# A nanobody against a Lactobacillaceae acyl-ACP thioesterase

The nanobody covers a patch of strands and loops on this acyl-ACP thioesterase, where hydrophobic side chains lie among many basic residues and a few acidic ones. Every structure and outcome here is computed, so effects on binding are plausible guesses rather than measurements.

Target sequence: MPAKEFEETHRVTFYETDVTNTVTPAMLINMIILASEDQTNSLGVGAKMVTELGIGWVVTQYKIDITRMPTIDETIKLKTQASCYNRYFAFREFWVHDASGAECVHIESIWVTMNHHTRKIVSIPEEVITPFETEQVKMIPRLGRPKRLDDADQLMTKDYRVRFFDIDGNGHVNNSRYFDWLLDALPMSFLTRHRLVSMNIRFENEVQYHHDVKSEAALVTDSNDPIVTKHHILLDNGDVATEAECHWQPIMN

Starting nanobody: QVQLQESGGGLVQPGGSLRLSCAASGDTDYIFLMGWYRQSPGKQRELVATIYTVLRTEHVYSVKGRFTISRENAKNAWYLQMNSLKPEDTGVYYCHALLEDDTHSWGQGTQVTVSS

This is the structural model for those sequences.
């Protein structure tokens, strides 16, 4: 029996798009997280209930596959499902369909529960997962590891400061901010001439208020179909906060 | 299947330092918790320190203030920095990995001896 699905309609607004008039990856994540929150609230296991247990959900990885990014003023359907879980990891999927029913985007994500007091990753409590009717499995689907930057890479680099407005209501850097930092290391000429077709992003360390971060990216040598870029976000101390691998295709005229 | 290899053990004088290393090979993408245990002569194996592959969260249990655990996810490796060593730290040190499917992997152990 498949787990419960949740669907809602969304109209793409001007502040969710960039100069190409398509949804940004950051705003895509905001849209699908809202759909997930709407499902969890509808089942009585939303953020309030989870916080009262002394825990919180933390995403560790997204894998995003894009046939076509929605455009400004487009009405889309967002679908989500908590597809399976094991003792420590929950696997949640998201889909974006256009008005014709064609799939535009598919997102796979891996989540853990963390005890706020001890800061340990804990077993997923049955009461937070049972209402979704999620299948318990031994091993959740594998999303792979993003390709890593290495010493031979020629780096494109930008520095960012974490600001008050980057911090969400839970006191954490908003997940969507990482996407802007990762991608903005690429030149505008690249971003306007290529469309993102997939992204694999893995979170390794938390970024905190008042810290600077460094975004570094490199083109994978000899990548062409698709063009591949590798990315990471570095903390002040040199630790990796986030790693990503992006696949691109030229925009055809 | 994950295989673990320890290194860095040996003989050291009291007050000295050692750095233990653990390198993982095989299906390492599924490791989520990494750690160090030790077995002192005449005692049961005890947990020393743990660290996660995700989020910066680590715990040191038995020897607070003298040992530090760290990781290099890119190398599938983690480390135990042992400072201000005392004779009671003598024992066999084992690296440990807990995988997403709740299976455990252990190294063969490396001897640490603290004596004059």
């Amino acid at each position: 029996m498949p787990a419960k699905e949740f669907e809602e309609t969304h109209r793409v607004t001007f502040y969710e798009t960039d100069v190409t008039n398509t949804v940004t990856p950051a705003m895509l994540i905001n849209m699908i997280i809202l759909a997930s929150e709407d499902q969890t609230n509808s089942l009585g296991v939303g953020a309030k209930m989870v916080t009262e247990l002394g825990i919180g959900w933390v995403v560790t990885q997204y894998k995003i596959d894009i046939t076509r990014m929605p455009t400004i003023d487009e009405t889309i359907k967002l679908k989500t499902q908590a597809s399976c879980y094991n003792r420590y990891f929950a696997f949640r999927e998201f889909w974006v369909h256009d008005a014709s029913g064609a799939e535009c985007v598919h997102i796979e994500s891996i989540w853990v529960t963390m005890n706020h007091h001890t800061r340990k990753i804990v077993s997923i409590p049955e009461e937070v997962i049972t209402p979704f009717e999620t299948e318990q499995v031994k091993m959740i689907p594998r999303l792979g590891r993003p390709k890593r930057l290495d010493d031979a890479d020629q780096l494109m680099t930008k520095d960012y400061r974490v600001r008050f407005f980057d911090i969400d209501g839970n006191g954490h850097v908003n997940n969507s901010r990482y996407f802007d930092w990762l991608l903005d290391a690429l030149p505008m000429s690249f971003l306007t001439r290529h469309r993102l077709v997939s992204m694999n992003i893995r979170f390794e360390n938390e970024v905190q208020y008042h810290h600077d971060v460094k975004s570094e990216a490199a083109l994978v040598t000899d990548s062409n179909d698709p063009i591949v870029t590798k990315h990471h976000i570095l903390l002040d101390n040199g630790d990796v906060a986030t790693e990503a691998e992006c696949h691109w295709q030229p925009i055809m005229n | 299947q994950v295989q673990l290899q320890e290194s860095g053990g040996g003989l050291v004088q009291p007050g000295g330092s050692l750095r233990l290393s653990c390198a993982a090979s095989g299906d390492t993408d599924y490791i989520f918790l990494m750690g160090w245990y030790r077995q002192s002569p005449g005692k049961q194996r005890e947990l020393v320190a743990t660290i996660y592959t995700v989020l910066r969260t680590e715990h040191v249990y038995s020897v607070k203030g003298r040992f530090t655990i760290s990781r290099e996810n890119a190398k599938n490796a983690w480390y135990l920095q042992m400072n201000s060593l005392k004779p009671e730290d003598t024992g066999v040190y084992y690296c440990h990995a807990l995988l997403e499917d709740d299976t455990h992997s252990w190294g063969q152990g490396t001897q640490v001896t603290v004596s004059s």

Numbering runs sequentially along each chain, without an antibody scheme. Mutations are always in the nanobody, and each variant is built on and compared with the current lead, initially the starting sequence.

## CDR2 and the target's strands

R56K changes a CDR2 arginine that touches target N205 and forms a salt bridge with D239. The variant is superior by the score and becomes the current lead. Lysine keeps both contacts and adds a backbone hydrogen bond with target E204. Elsewhere, nanobody D102 gains a hydrogen bond to target Y88, while several framework contacts disappear. These mixed shifts leave the cause unclear.

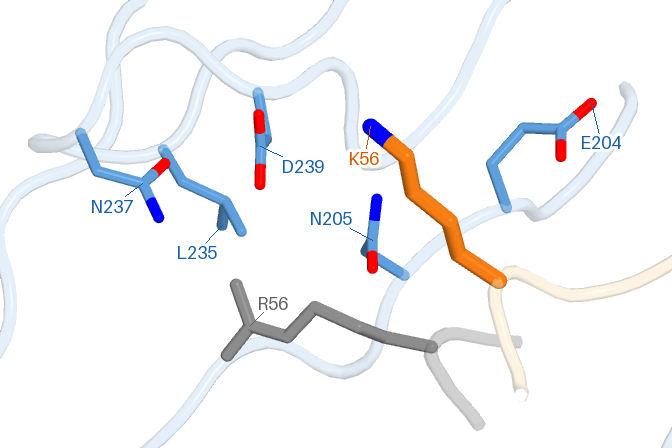
R56K near target E204, N205 and D239, with the old side chain gray, the new one orange and target residues blue. The close-ups each come from a single predicted structure, whose polar contacts are dashed; only those that persist from model to model count as bonds in the text.

V54M lengthens a valine resting against target T60 and F89. The modelled interface deteriorates. Methionine also reaches target I121, but nanobody K56 and R71 lose their bonds to target E204, suggesting that the longer chain disturbs how the loop sits.

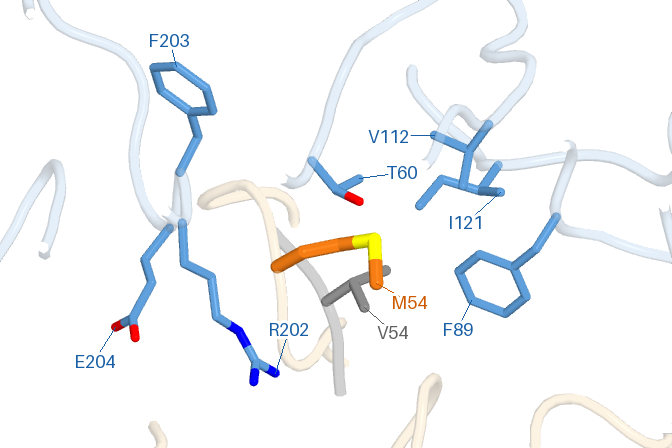
V54M near target T60, F89 and I121.

T53Y and L55I come together, replacing a threonine that grazes target R202 and a leucine lying against target V58 and T60. The pair is computed to be favorable and is carried forward. Y53 brushes target R145 and R202, while I55 meets target I121. Isoleucine's branched shape may suit this hydrophobic spot, but neither mutation can be credited alone.

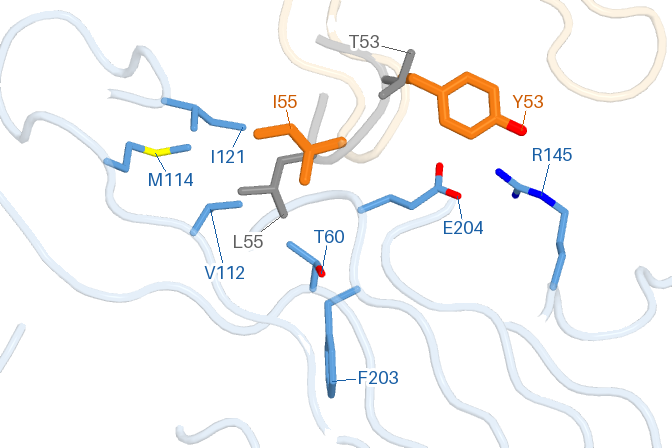
L55I and T53Y near target T60, M114, I121 and R145.

## CDR1 and CDR2

Y30L removes a CDR1 tyrosine that contacts target M139 and R142, while V54M replaces the valine beside target F89. This variant is far inferior by the score. The model cannot place the nanobody reliably, so there are no contacts to interpret.

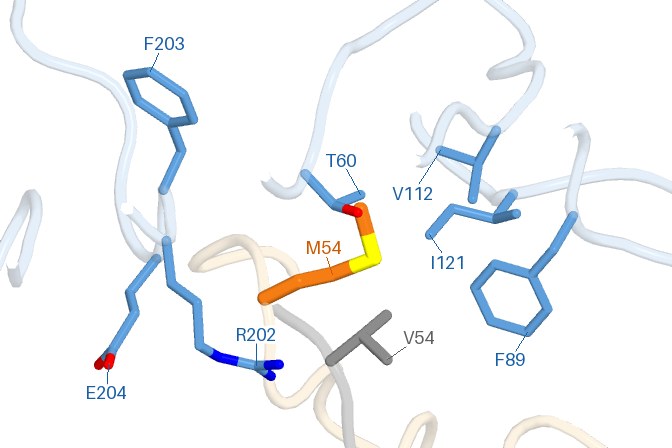
V54M near target T60, F89 and I121.

T57V alters a CDR2 threonine that only skims target R119. The modelled interface improves, and valine joins the current lead. It sits more closely against R119, and framework N73 gains a backbone hydrogen bond to target R145. Swapping a hydroxyl for a methyl probably suits the nonpolar stem of the arginine.

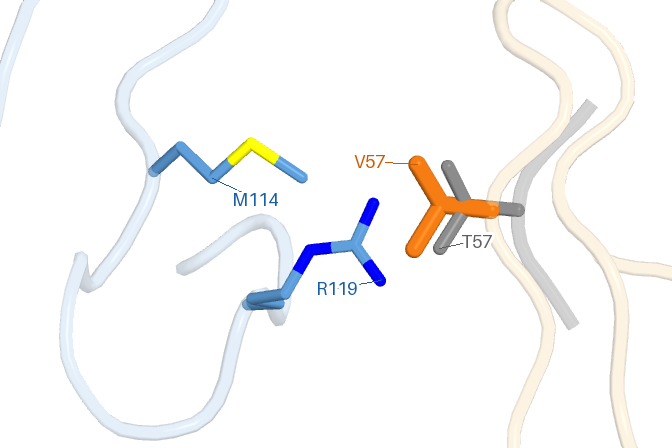
T57V beside target M114 and R119.

Y30L and V54M return on this updated lead, where Y30 still contacts target M139 and R142, and V54 touches target F89. The pair is computed to be strongly unfavorable. L30 keeps only M139, M54 adds target T60, and nanobody I55 loses target I121. Leucine may offer R142 too little surface, while methionine may displace its neighbor.

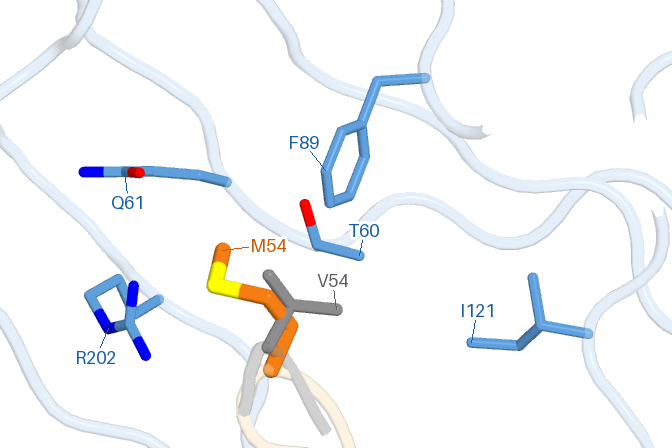
V54M near target T60, F89 and I121.

## CDR3 and the surrounding loops

V54M is now paired with E100Q. V54 touches target F89, while CDR3's E100 contacts target N86, F89 and M139, hydrogen-bonds to N86 and the I140 backbone, and forms a salt bridge with R142. The modelled interface deteriorates sharply. Q100 retains only F89 and M139, M54 adds T60, and nanobody I55 again loses target I121. Both sites may contribute to the decline.

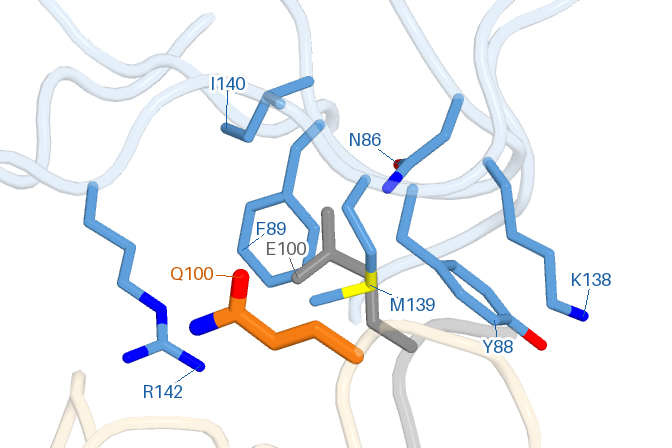
E100Q among target N86, F89, M139, I140 and R142.

E100Q alone removes the charge from that same well-connected glutamate while preserving its shape. It is inferior by the score. Glutamine keeps target N86 and F89 but loses M139, I140 and R142. Nanobody D27 pairs with R142 instead, apparently without compensating, so a negative charge at position 100 seems valuable.

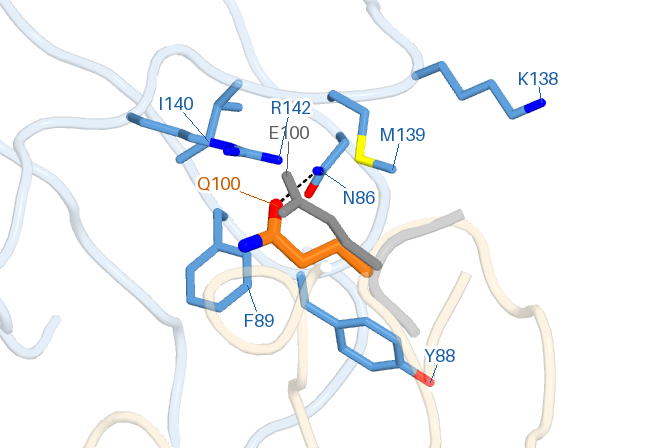
E100Q near target N86, I140 and R142.

L98R accompanies E100Q, changing a leucine at the fringe of target Y88 along with the glutamate that pairs with target R142. The combination is computed to be unfavorable. R98 remains marginal to Y88, and Q100 retains only target F89. Losing the glutamate's network could account for the result, leaving arginine's own effect uncertain.

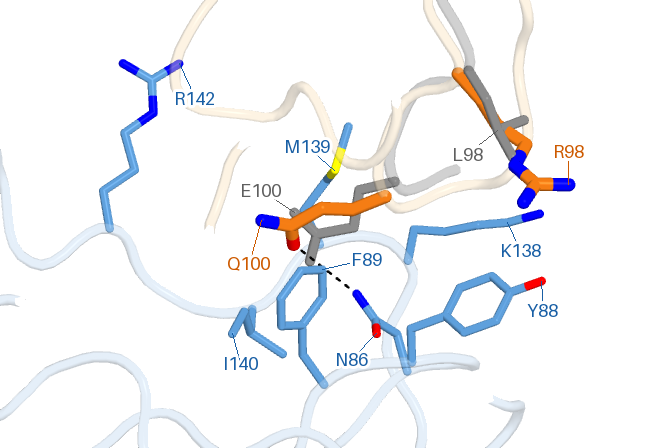
E100Q and L98R near target Y88, F89 and R142.

D101F puts an aromatic ring in place of an aspartate touching target M139. The modelled interface deteriorates. Phenylalanine contacts both K138 and M139, but neighboring E100 loses its hold on target M139 and I140. The ring may gain its contact at the expense of a more useful residue.

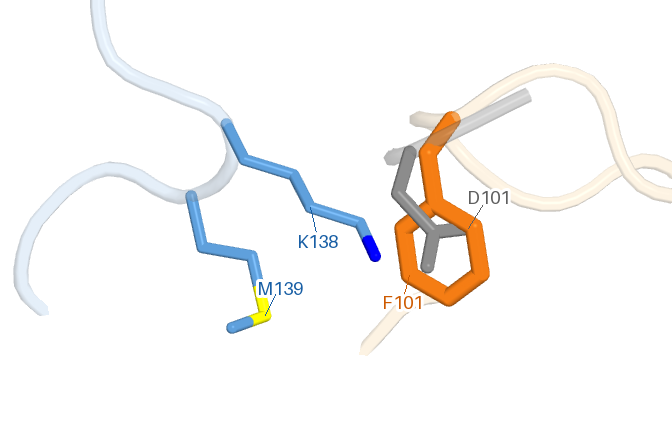
D101F beside target K138 and M139.

## CDR2 and the flanking loops

Y30R replaces the tyrosine against target M139 and R142, while K56R restores arginine at the position contacting target E204, N205 and D239. The score is essentially unchanged, and the current lead stays. R30 keeps both partners and hydrogen-bonds to the target's I140 backbone, but brings positive charge close to R142, so these effects may offset each other. R56 reproduces all of lysine's contacts, so the E204 backbone bond does not require lysine.

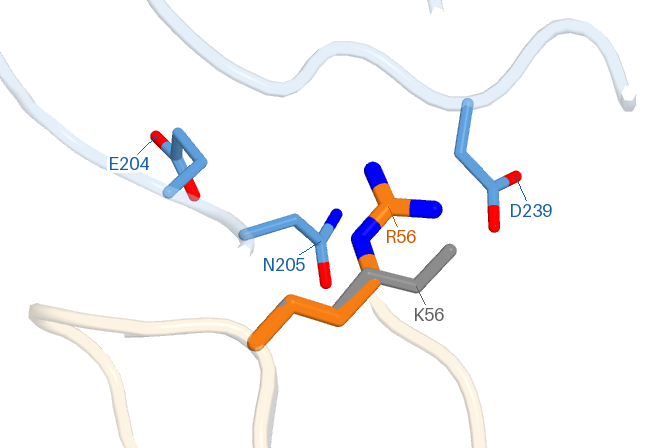
K56R near target E204, N205 and D239.

Y53T removes a tyrosine that now hydrogen-bonds to target R145, and I55F enlarges the isoleucine lying against target M114 and I121. The variant is far inferior by the score. T53 loses its bond and merely grazes target R202, while F55 spreads across the strands, adding target V58, T60, V112, F203 and E204. More contact need not mean a better fit: crowding, the lost hydrogen bond or both could be responsible.

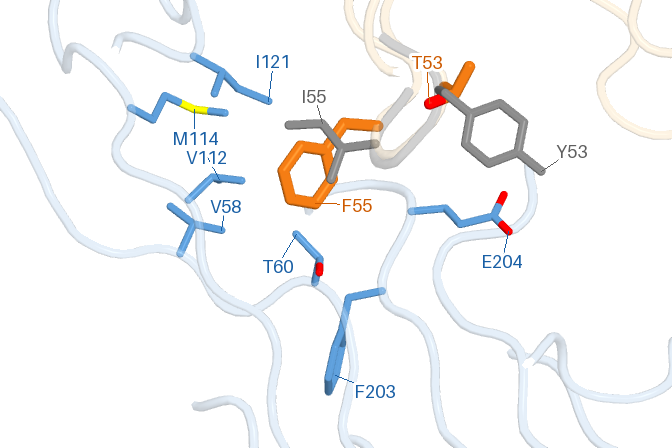
I55F and Y53T near target T60, M114, I121 and F203.

V54A shortens the valine against target F89, and L98P replaces the leucine just within reach of target Y88. The pair is computed to be highly unfavorable. No dependable binding arrangement emerges. Alanine may leave a gap and proline may distort the CDR3 backbone, but their effects cannot be separated.

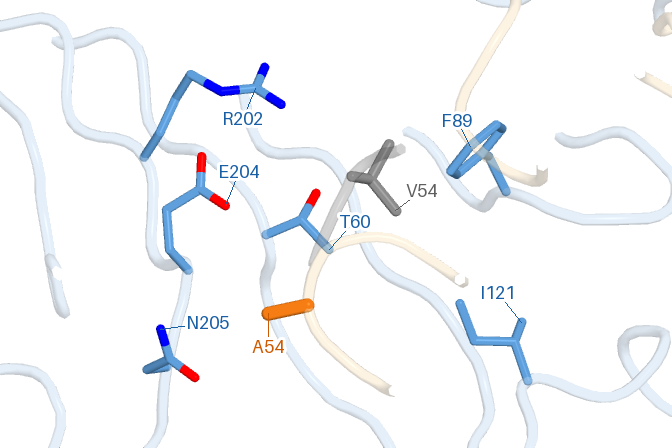
V54A laid onto the current lead's pose, near target T60, F89 and I121.

V54M is tested alone on the current lead, whose valine touches target F89. The modelled interface deteriorates. Methionine touches the same residue, so the contacts do not explain the loss. The decline is milder than when Y30L or E100Q accompanies it, suggesting that each adds a cost.

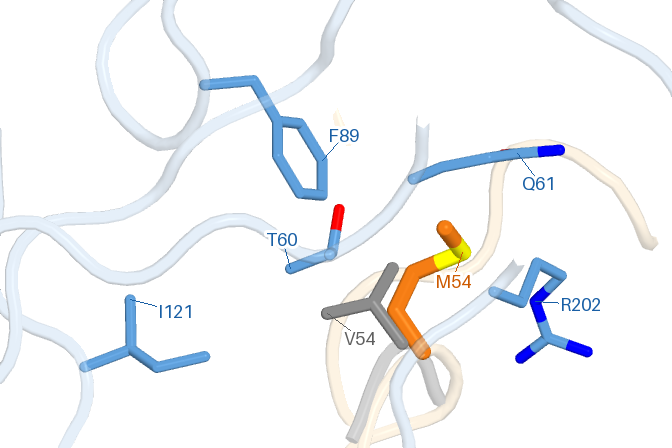
V54M near target T60, F89 and I121.

## The whole interface

The best design carries T53Y, L55I, R56K and T57V, all in CDR2. It is far superior to the start by the score, and its interface is predicted with confidence.

Final nanobody: QVQLQESGGGLVQPGGSLRLSCAASGDTDYIFLMGWYRQSPGKQRELVATIYYVIKVEHVYSVKGRFTISRENAKNAWYLQMNSLKPEDTGVYYCHALLEDDTHSWGQGTQVTVSS

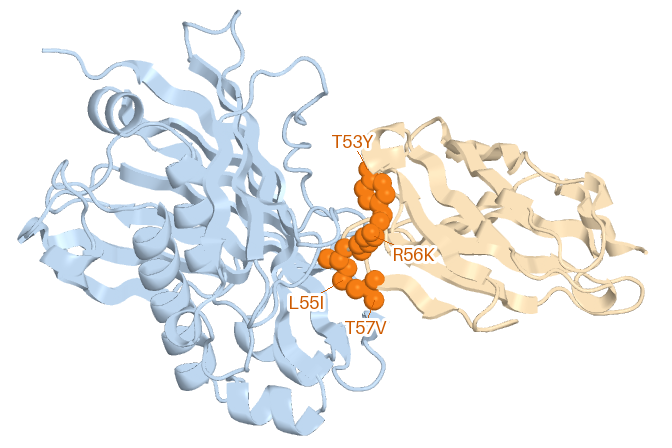
The final complex, with the target pale blue, the nanobody pale orange and side chains that differ from the start as orange spheres.

The predictions favor compact, branched hydrophobic side chains along CDR2: V54 against target F89, I55 against M114 and I121, and V57 against R119. Nanobody F32 and Y52 also cover I121, though neither was varied. Y53 offers a hydrogen bond to target R145, but was only tested jointly with changes at position 55.

Around this core, the predictions favor a glutamate at nanobody position 100 facing target R142 and the I140 backbone. Position 56 pairs a positive charge with target D239, with some support for lysine, and position 30 appears to need a side chain large enough to span target M139 and R142. The untested D29 and D102 form salt bridges with target R145 and R87, respectively.

The computed results argue against methionine at nanobody position 54, glutamine at 100 and phenylalanine at 101. Y30L, I55F, V54A and L98P also warrant caution, although each was seen only in combination.